# Tuning a nanobody against an Actinomycetes protein

Target sequence: MSQVSCKLVTNADDTPAVLLPVATERVDPWENSDDEGRFRYFLGTPRGEAATVRLAGFQRADGTLYDLALSVDAQEPLDAAAAEQLIEDLGTALEELRRLSR

Starting nanobody (VHH): QVQLQESGGGLVQAGGSLRLSCAASERIFSRYAMGWFRQGPGKEREFAAAISSSDGSTYYADSVKGRFTISRDNDKNTVYLQMNSLKPDDTAVYYCAATSSNSPQVMKYEVFYAYWGQGTQVTVSS

Co-folded model of the target and the binder:
């Protein structure tokens, strides 16, 4: 269903109504932890082409975040231009990480 | 330099058992939590099991809980995955990996693992 009977239309599923902190490639269902309460894993959309940078971490039911990390993936050696692009993408991702860690 | 080396994969009939081994360097074994991930044909790599470096607590994916047991042998710097009651759906390349975090949530996600073995194939025939 194209969001017509989408999430947030009822309270029956007991899903926390918090916004994801970034555009995401993957979001896992809410889980429970003795230490963190309700939480969910998220994996942000990639930045870059030859080498990609993704922000990942966990979100609590109150929207606060923890264990934020940047993941870098490159399948092939990088030439100078690709390395320069990675530096720029890391800088952008790092600014985002710092903003979300406040 | 190879820091994690898996062994013990192979072909086994459904219902059978295998034990995988992951030999780790002393540096990794002493400081890092260890995990097993698997990638079946045409699937994304997924978490199977992990063991904390600090207190030896173990964690399992629901799909393997009760059938797989992760353990560590401190004398051999080796982590094992005992796989019982194997099913065709368990067919995969199994990867050993290490992470510096002992957070139960972190150990379940491959993005947090810094070191990876080359993988060992497990094939479960019907």

The target is an Actinomycetes protein annotated as "polyketide cyclase / dehydrase and lipid transport", possibly just one domain of it. The site lies mostly on strands, where aromatic F39, Y41 and F58 sit among small residues such as A56 and A69 and acidic loop residues D28 and D67.

The nanobody reaches this surface through its CDR3 loop, using Q105, V106, Y109, V111 and F112. Numbering is sequential along each chain, not an antibody scheme. All structures and binding effects here are computed and would need confirming by experiment. Each trial is compared with the reference, the best design up to that point.

## 1. What does K108R do in CDR3?

Result: K108R is predicted to strengthen binding. The binder's lysine only grazes target E31, whereas arginine forms a salt bridge with it. Arginine's longer reach and broad guanidinium group probably suit the carboxylate better. This design becomes the reference.

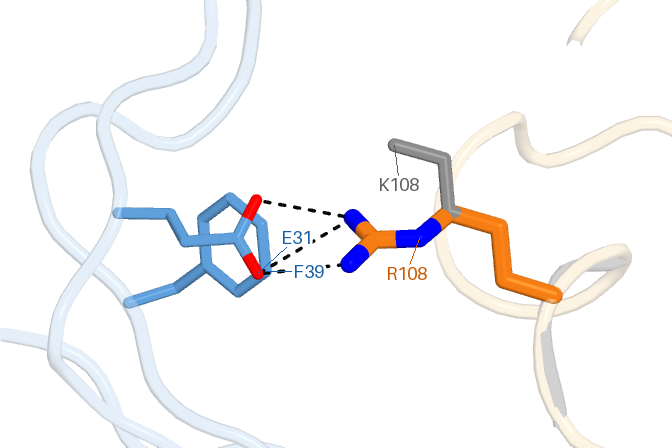
K108R beside target E31 and F39, with the old side chain gray, the new one orange and target residues blue. In every panel, a dashed line is a polar contact in that particular model; the text goes by what most predictions agree on, which may be fewer bonds.

## 2. How does R108E fare?

Result: Predicted binding is much weaker, and the nanobody can no longer be placed reliably. Glutamate removes the salt bridge and would bring a negative charge toward target E31, so repulsion is a likely cause. R108 stays.

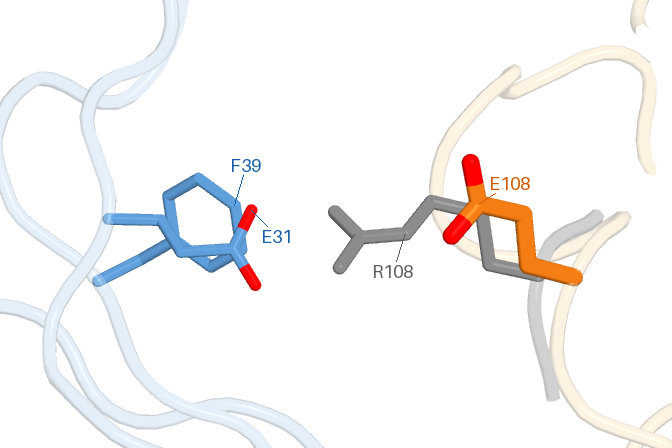
R108E with target E31 and F39.

## 3. What happens with S103D + Y109K?

Result: The pair is predicted to be very damaging, leaving the binding geometry uncertain. In the reference, binder S103 brushes target D67, while Y109 hydrogen-bonds to D28 and rests against D28, Y41 and F58. An acid near D67 or the loss of the ring could be responsible, and this trial cannot separate them.

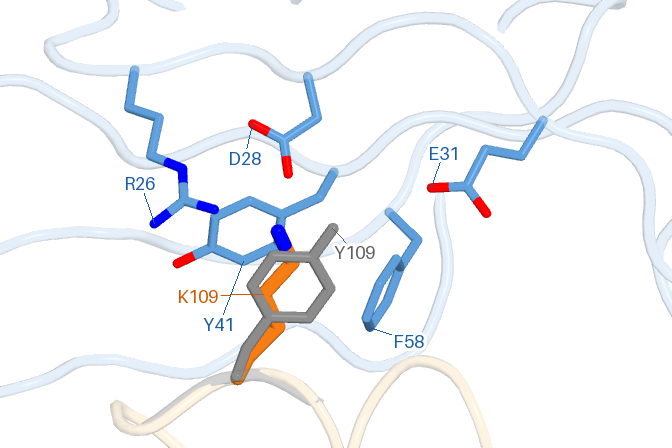
Y109K laid onto the reference pose, with target D28, Y41 and F58.

## 4. What is the effect of Y109H?

Result: Y109H is expected to hurt badly, and no dependable complex emerges. Histidine is aromatic and can hydrogen-bond, but it is shorter and more polar than tyrosine. It probably cannot cover target Y41 and F58 while also reaching D28.

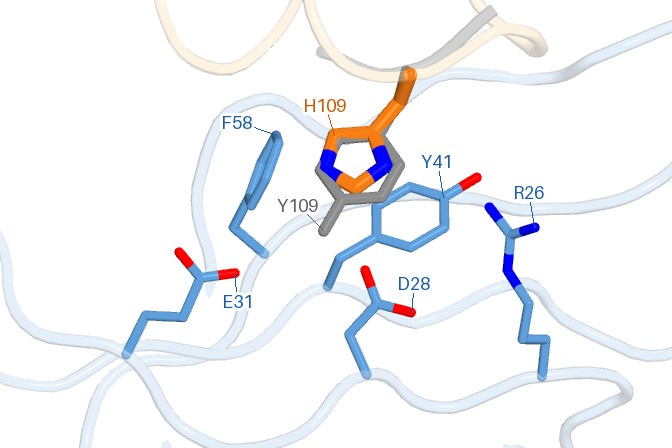
Y109H near target D28, Y41 and F58.

## 5. What does Y109D bring?

Result: This substitution is predicted to weaken binding sharply, with no clear placement of the nanobody. Aspartate gives up the ring and would put an acid near target D28, where tyrosine supplies a hydrogen bond.

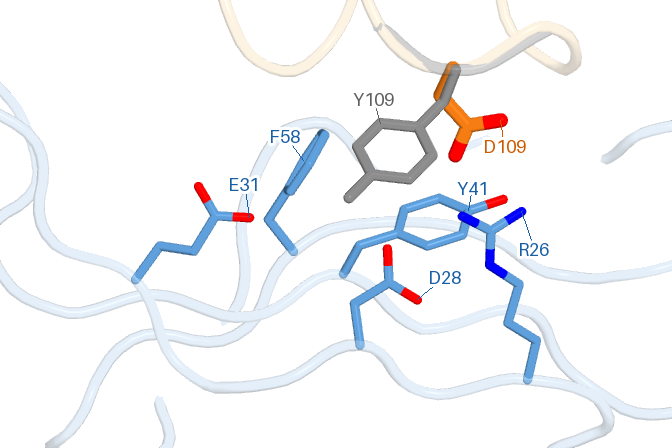
Y109D overlaid on the reference pose, beside target D28, Y41 and F58.

## 6. How does R108Y compare?

Result: Predicted binding is weaker. The salt bridge to target E31 disappears, and tyrosine finds no lasting contact in its place. Binder S103 gains a hydrogen bond to target D67, apparently too little to compensate. With lysine, glutamate and tyrosine all behind arginine, a well-placed positive charge seems to be what counts here.

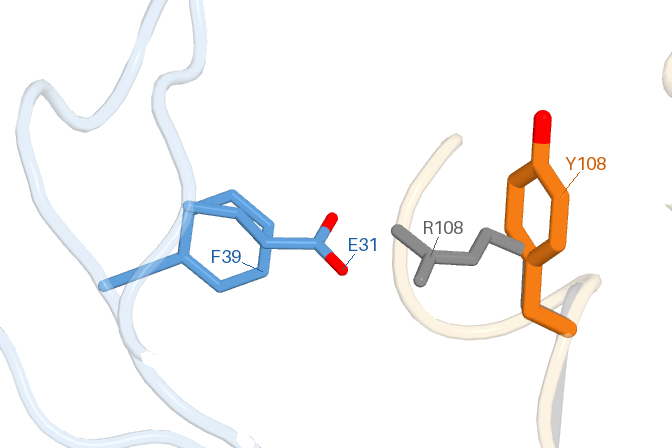
R108Y alongside target E31 and F39.

## 7. What happens with Y109R?

Result: Y109R is predicted to be highly damaging, and the complex becomes uncertain. Arginine could in principle pair with target D28, but a flexible, charged chain is probably a poor replacement for a ring against Y41 and F58.

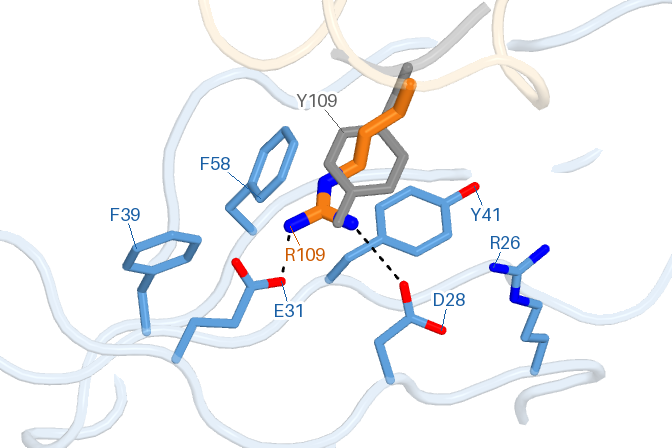
Y109R among target D28, F39, Y41 and F58.

## 8. What does Q105L change?

Result: Q105L is expected to hurt. The binder's glutamine hydrogen-bonds to target S33 and lies against F39 and F58. Leucine keeps both aromatic neighbours and adds Y66, but cannot make the hydrogen bond, and binder Y109 also stops pressing against target D28. The extra hydrophobic contact does not seem to repay these losses.

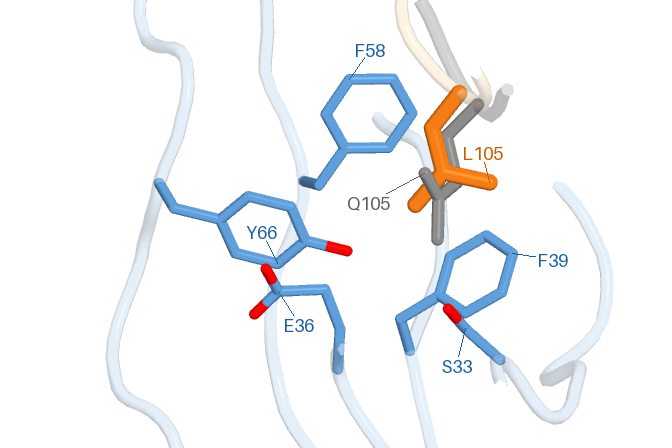
Q105L with target S33, F39, F58 and Y66.

## 9. How does Y109S fare?

Result: Predicted binding is far weaker, without a trustworthy pose. Serine keeps a hydroxyl but holds it close to the backbone, probably out of reach of target D28, and offers little surface to Y41 and F58.

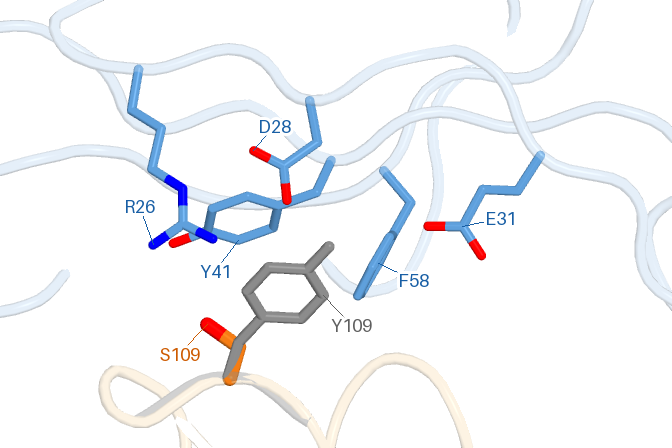
Y109S placed on the reference pose, near target D28, Y41 and F58.

## 10. What do Y109I + F112K do together?

Result: They are predicted to weaken binding severely, and the nanobody's position is unresolved. Binder Y109 and F112 both lean on target F58, with F112 also touching A69. Removing both rings and adding a charge plausibly disrupts this hydrophobic patch, though each substitution's share is unknown.

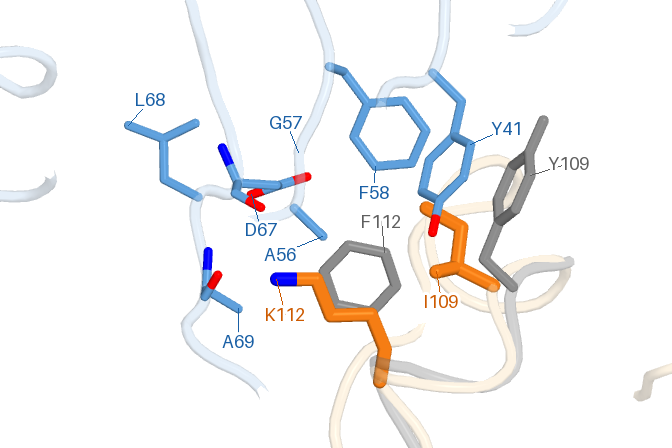
Y109I + F112K laid onto the reference pose, with target Y41, F58 and A69.

## 11. What is the effect of V111F?

Result: V111F is predicted to be advantageous. The binder's valine meets target A56 and S71. Phenylalanine keeps these and extends to L43, R54, A69 and L70, while binder F112 picks up a contact with target Y41. The target's small side chains appear to leave room that a ring fills better. This design, carrying K108R + V111F, becomes the reference.

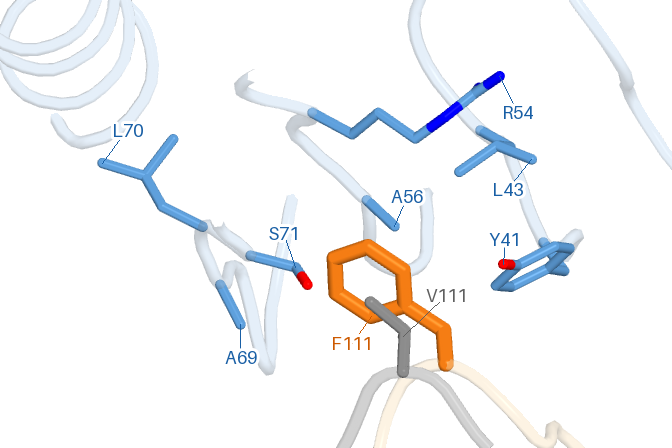
V111F amid target L43, R54, A56, A69, L70 and S71.

## 12. What happens with R108K + F112V?

Result: Predicted binding is much weaker, with no reliable docking arrangement. The pair removes the arginine that bridges to target E31 and shrinks the side chain lying against Y41, F58 and A69. The starting design holds a pose with lysine at 108, which casts suspicion on F112V, but that substitution is not tested alone.

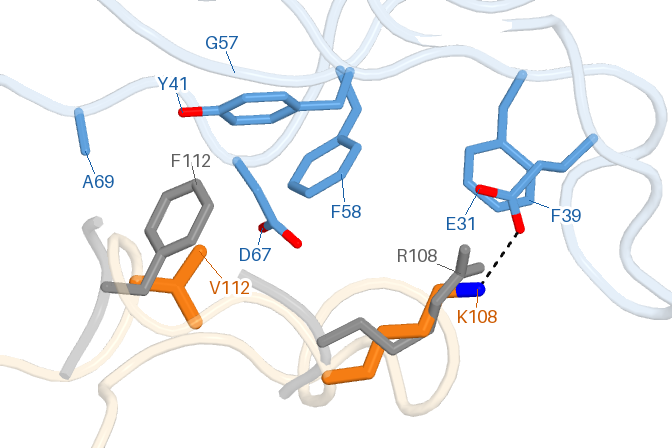
R108K + F112V with target E31, Y41, F58 and A69.

## 13. How does V106F compare?

Result: V106F is expected to hurt greatly, and the pose becomes doubtful. The binder's valine nestles against target F58 and D67, where a much larger ring may not fit.

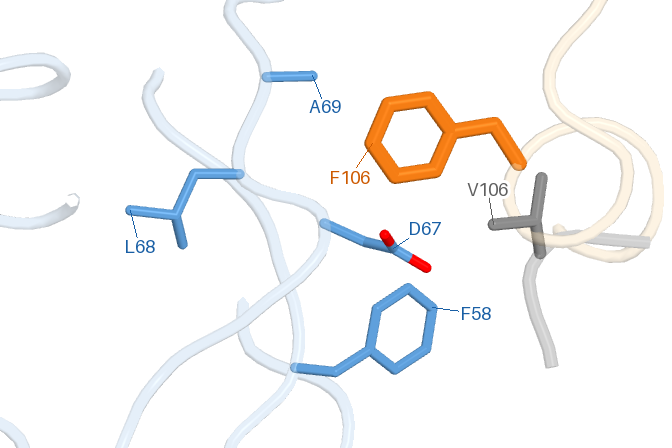
V106F beside target F58, D67 and A69.

## 14. What does V106P do?

Result: V106P is predicted to be tolerated, leaving binding about unchanged. Proline keeps the contacts with target F58 and D67, although binder F112 loses touch with target Y41. Alongside V106F, this suggests that the position needs a compact side chain. The reference keeps valine.

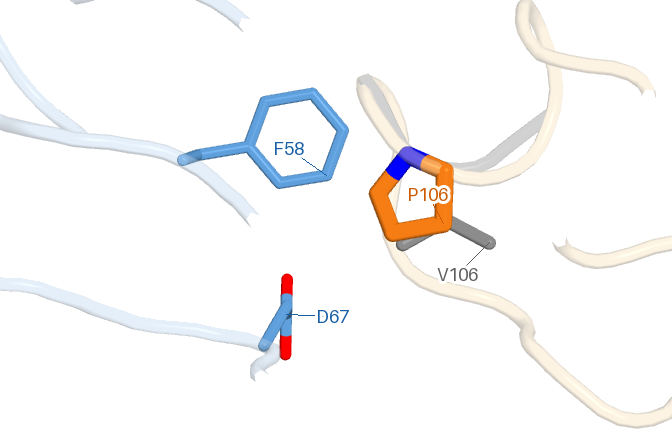
V106P beside target F58 and D67.

## 15. What does Y109G bring?

Result: Y109G is predicted to weaken binding drastically, and no convincing complex forms. Glycine has no side chain to offer target D28, Y41 or F58, and it may also loosen CDR3.

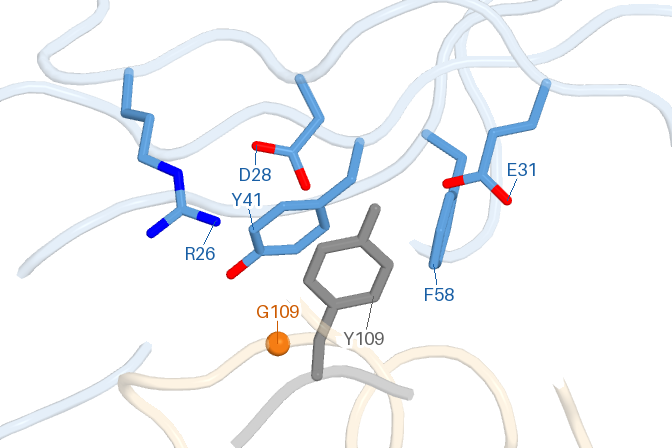
Y109G with target D28, Y41 and F58.

## 16. How does Y109P fare?

Result: Predicted binding is far weaker, and the nanobody's placement is unclear. Proline's small ring folds back onto its own backbone, so it is unlikely to reach tyrosine's partners and could distort the loop.

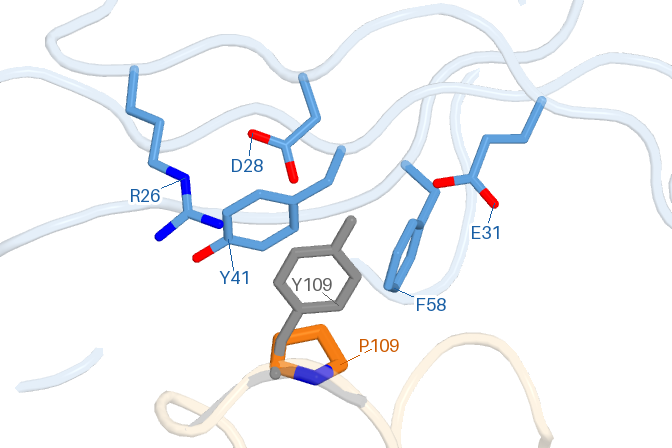
Y109P overlaid on the reference pose, near target D28, Y41 and F58.

## 17. What is the effect of Y109F?

Result: Y109F is predicted to be damaging, though less so than the earlier replacements here. Phenylalanine still lies against target Y41 and F58 but loses all contact with D28, including the hydrogen bond. Since only the hydroxyl is removed, the ring appears to secure the pose while the hydroxyl adds to predicted binding. Y109 stays.

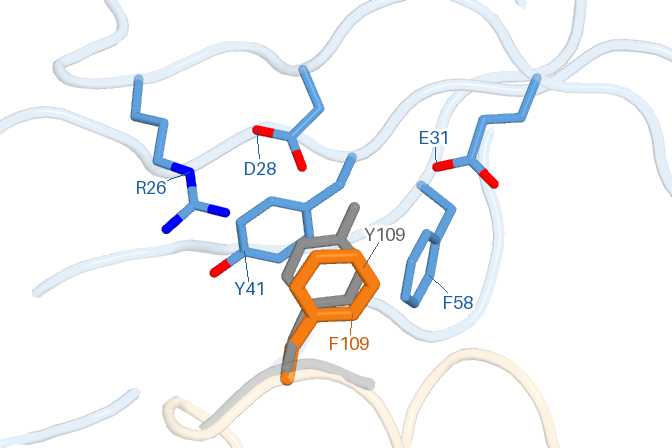
Y109F facing target D28, Y41 and F58.

## 18. What do Y32N + T99V do together?

Result: Predicted binding is stronger. Neither binder position, 32 in CDR1 or 99 in CDR3, touches the target consistently before or after, so contacts do not explain the gain. An effect on loop shape is possible, and neither substitution can be credited alone. Both join the reference.

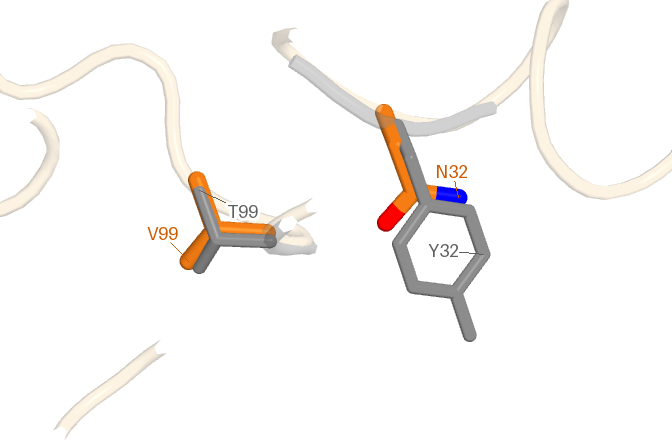
Y32N + T99V, with no target residue close enough to draw.

## 19. What does M107L change?

Result: M107L is predicted to be neutral. Neither methionine nor leucine at this CDR3 position has a persistent contact with the target, which fits the lack of effect. The reference keeps M107.

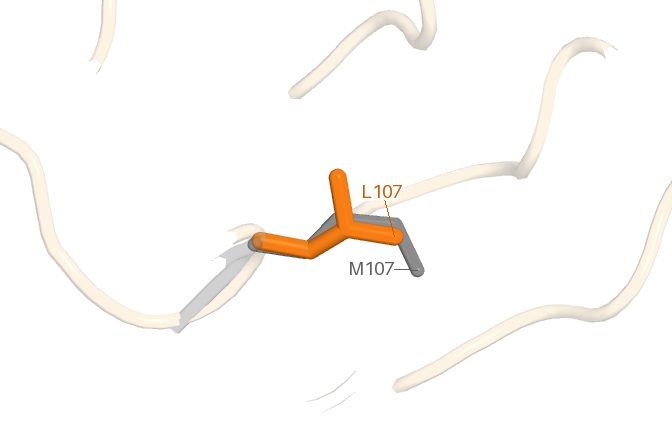
M107L, with no target residue near enough to show.

## The final design

The best design comes from trial 18 and carries Y32N + T99V + K108R + V111F. Its predicted binding is much stronger than that of the starting nanobody, and its modelled interface is moderately confident.

Final sequence: QVQLQESGGGLVQAGGSLRLSCAASERIFSRNAMGWFRQGPGKEREFAAAISSSDGSTYYADSVKGRFTISRDNDKNTVYLQMNSLKPDDTAVYYCAAVSSNSPQVMRYEFFYAYWGQGTQVTVSS

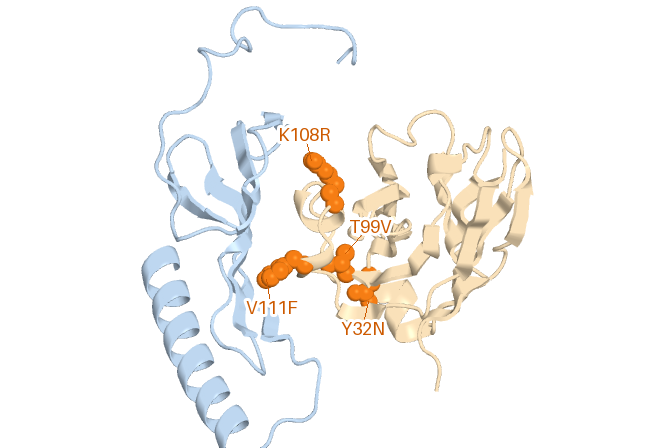
The whole final complex, with the target pale blue, the binder pale orange and side chains that differ from the start as orange spheres.

## What this target wants

The predictions favor a CDR3 that covers the target's aromatic patch and engages the acids beside it. Binder position 109 needs tyrosine, with its ring against target Y41 and F58 and its hydroxyl bonded to D28. Position 108 favors arginine for the salt bridge to target E31, and 111 favors phenylalanine against target L43, R54, A56, A69 and S71. Binder F112 is worth keeping against target Y41, F58 and A69, although it is only ever changed as part of a pair.

Position 106 suits a compact valine or proline. At 105, glutamine is favored over leucine, though the final model keeps its contacts with target F39 and F58 without the hydrogen bond to S33. Away from the contacts, Y32N + T99V is favored as a pair.

The predictions argue against replacing Y109, putting an acid or tyrosine at 108, or adding a bulky ring at 106. Extra hydrophobic bulk is expected to help where the target leaves room for it, as it seems to at 111.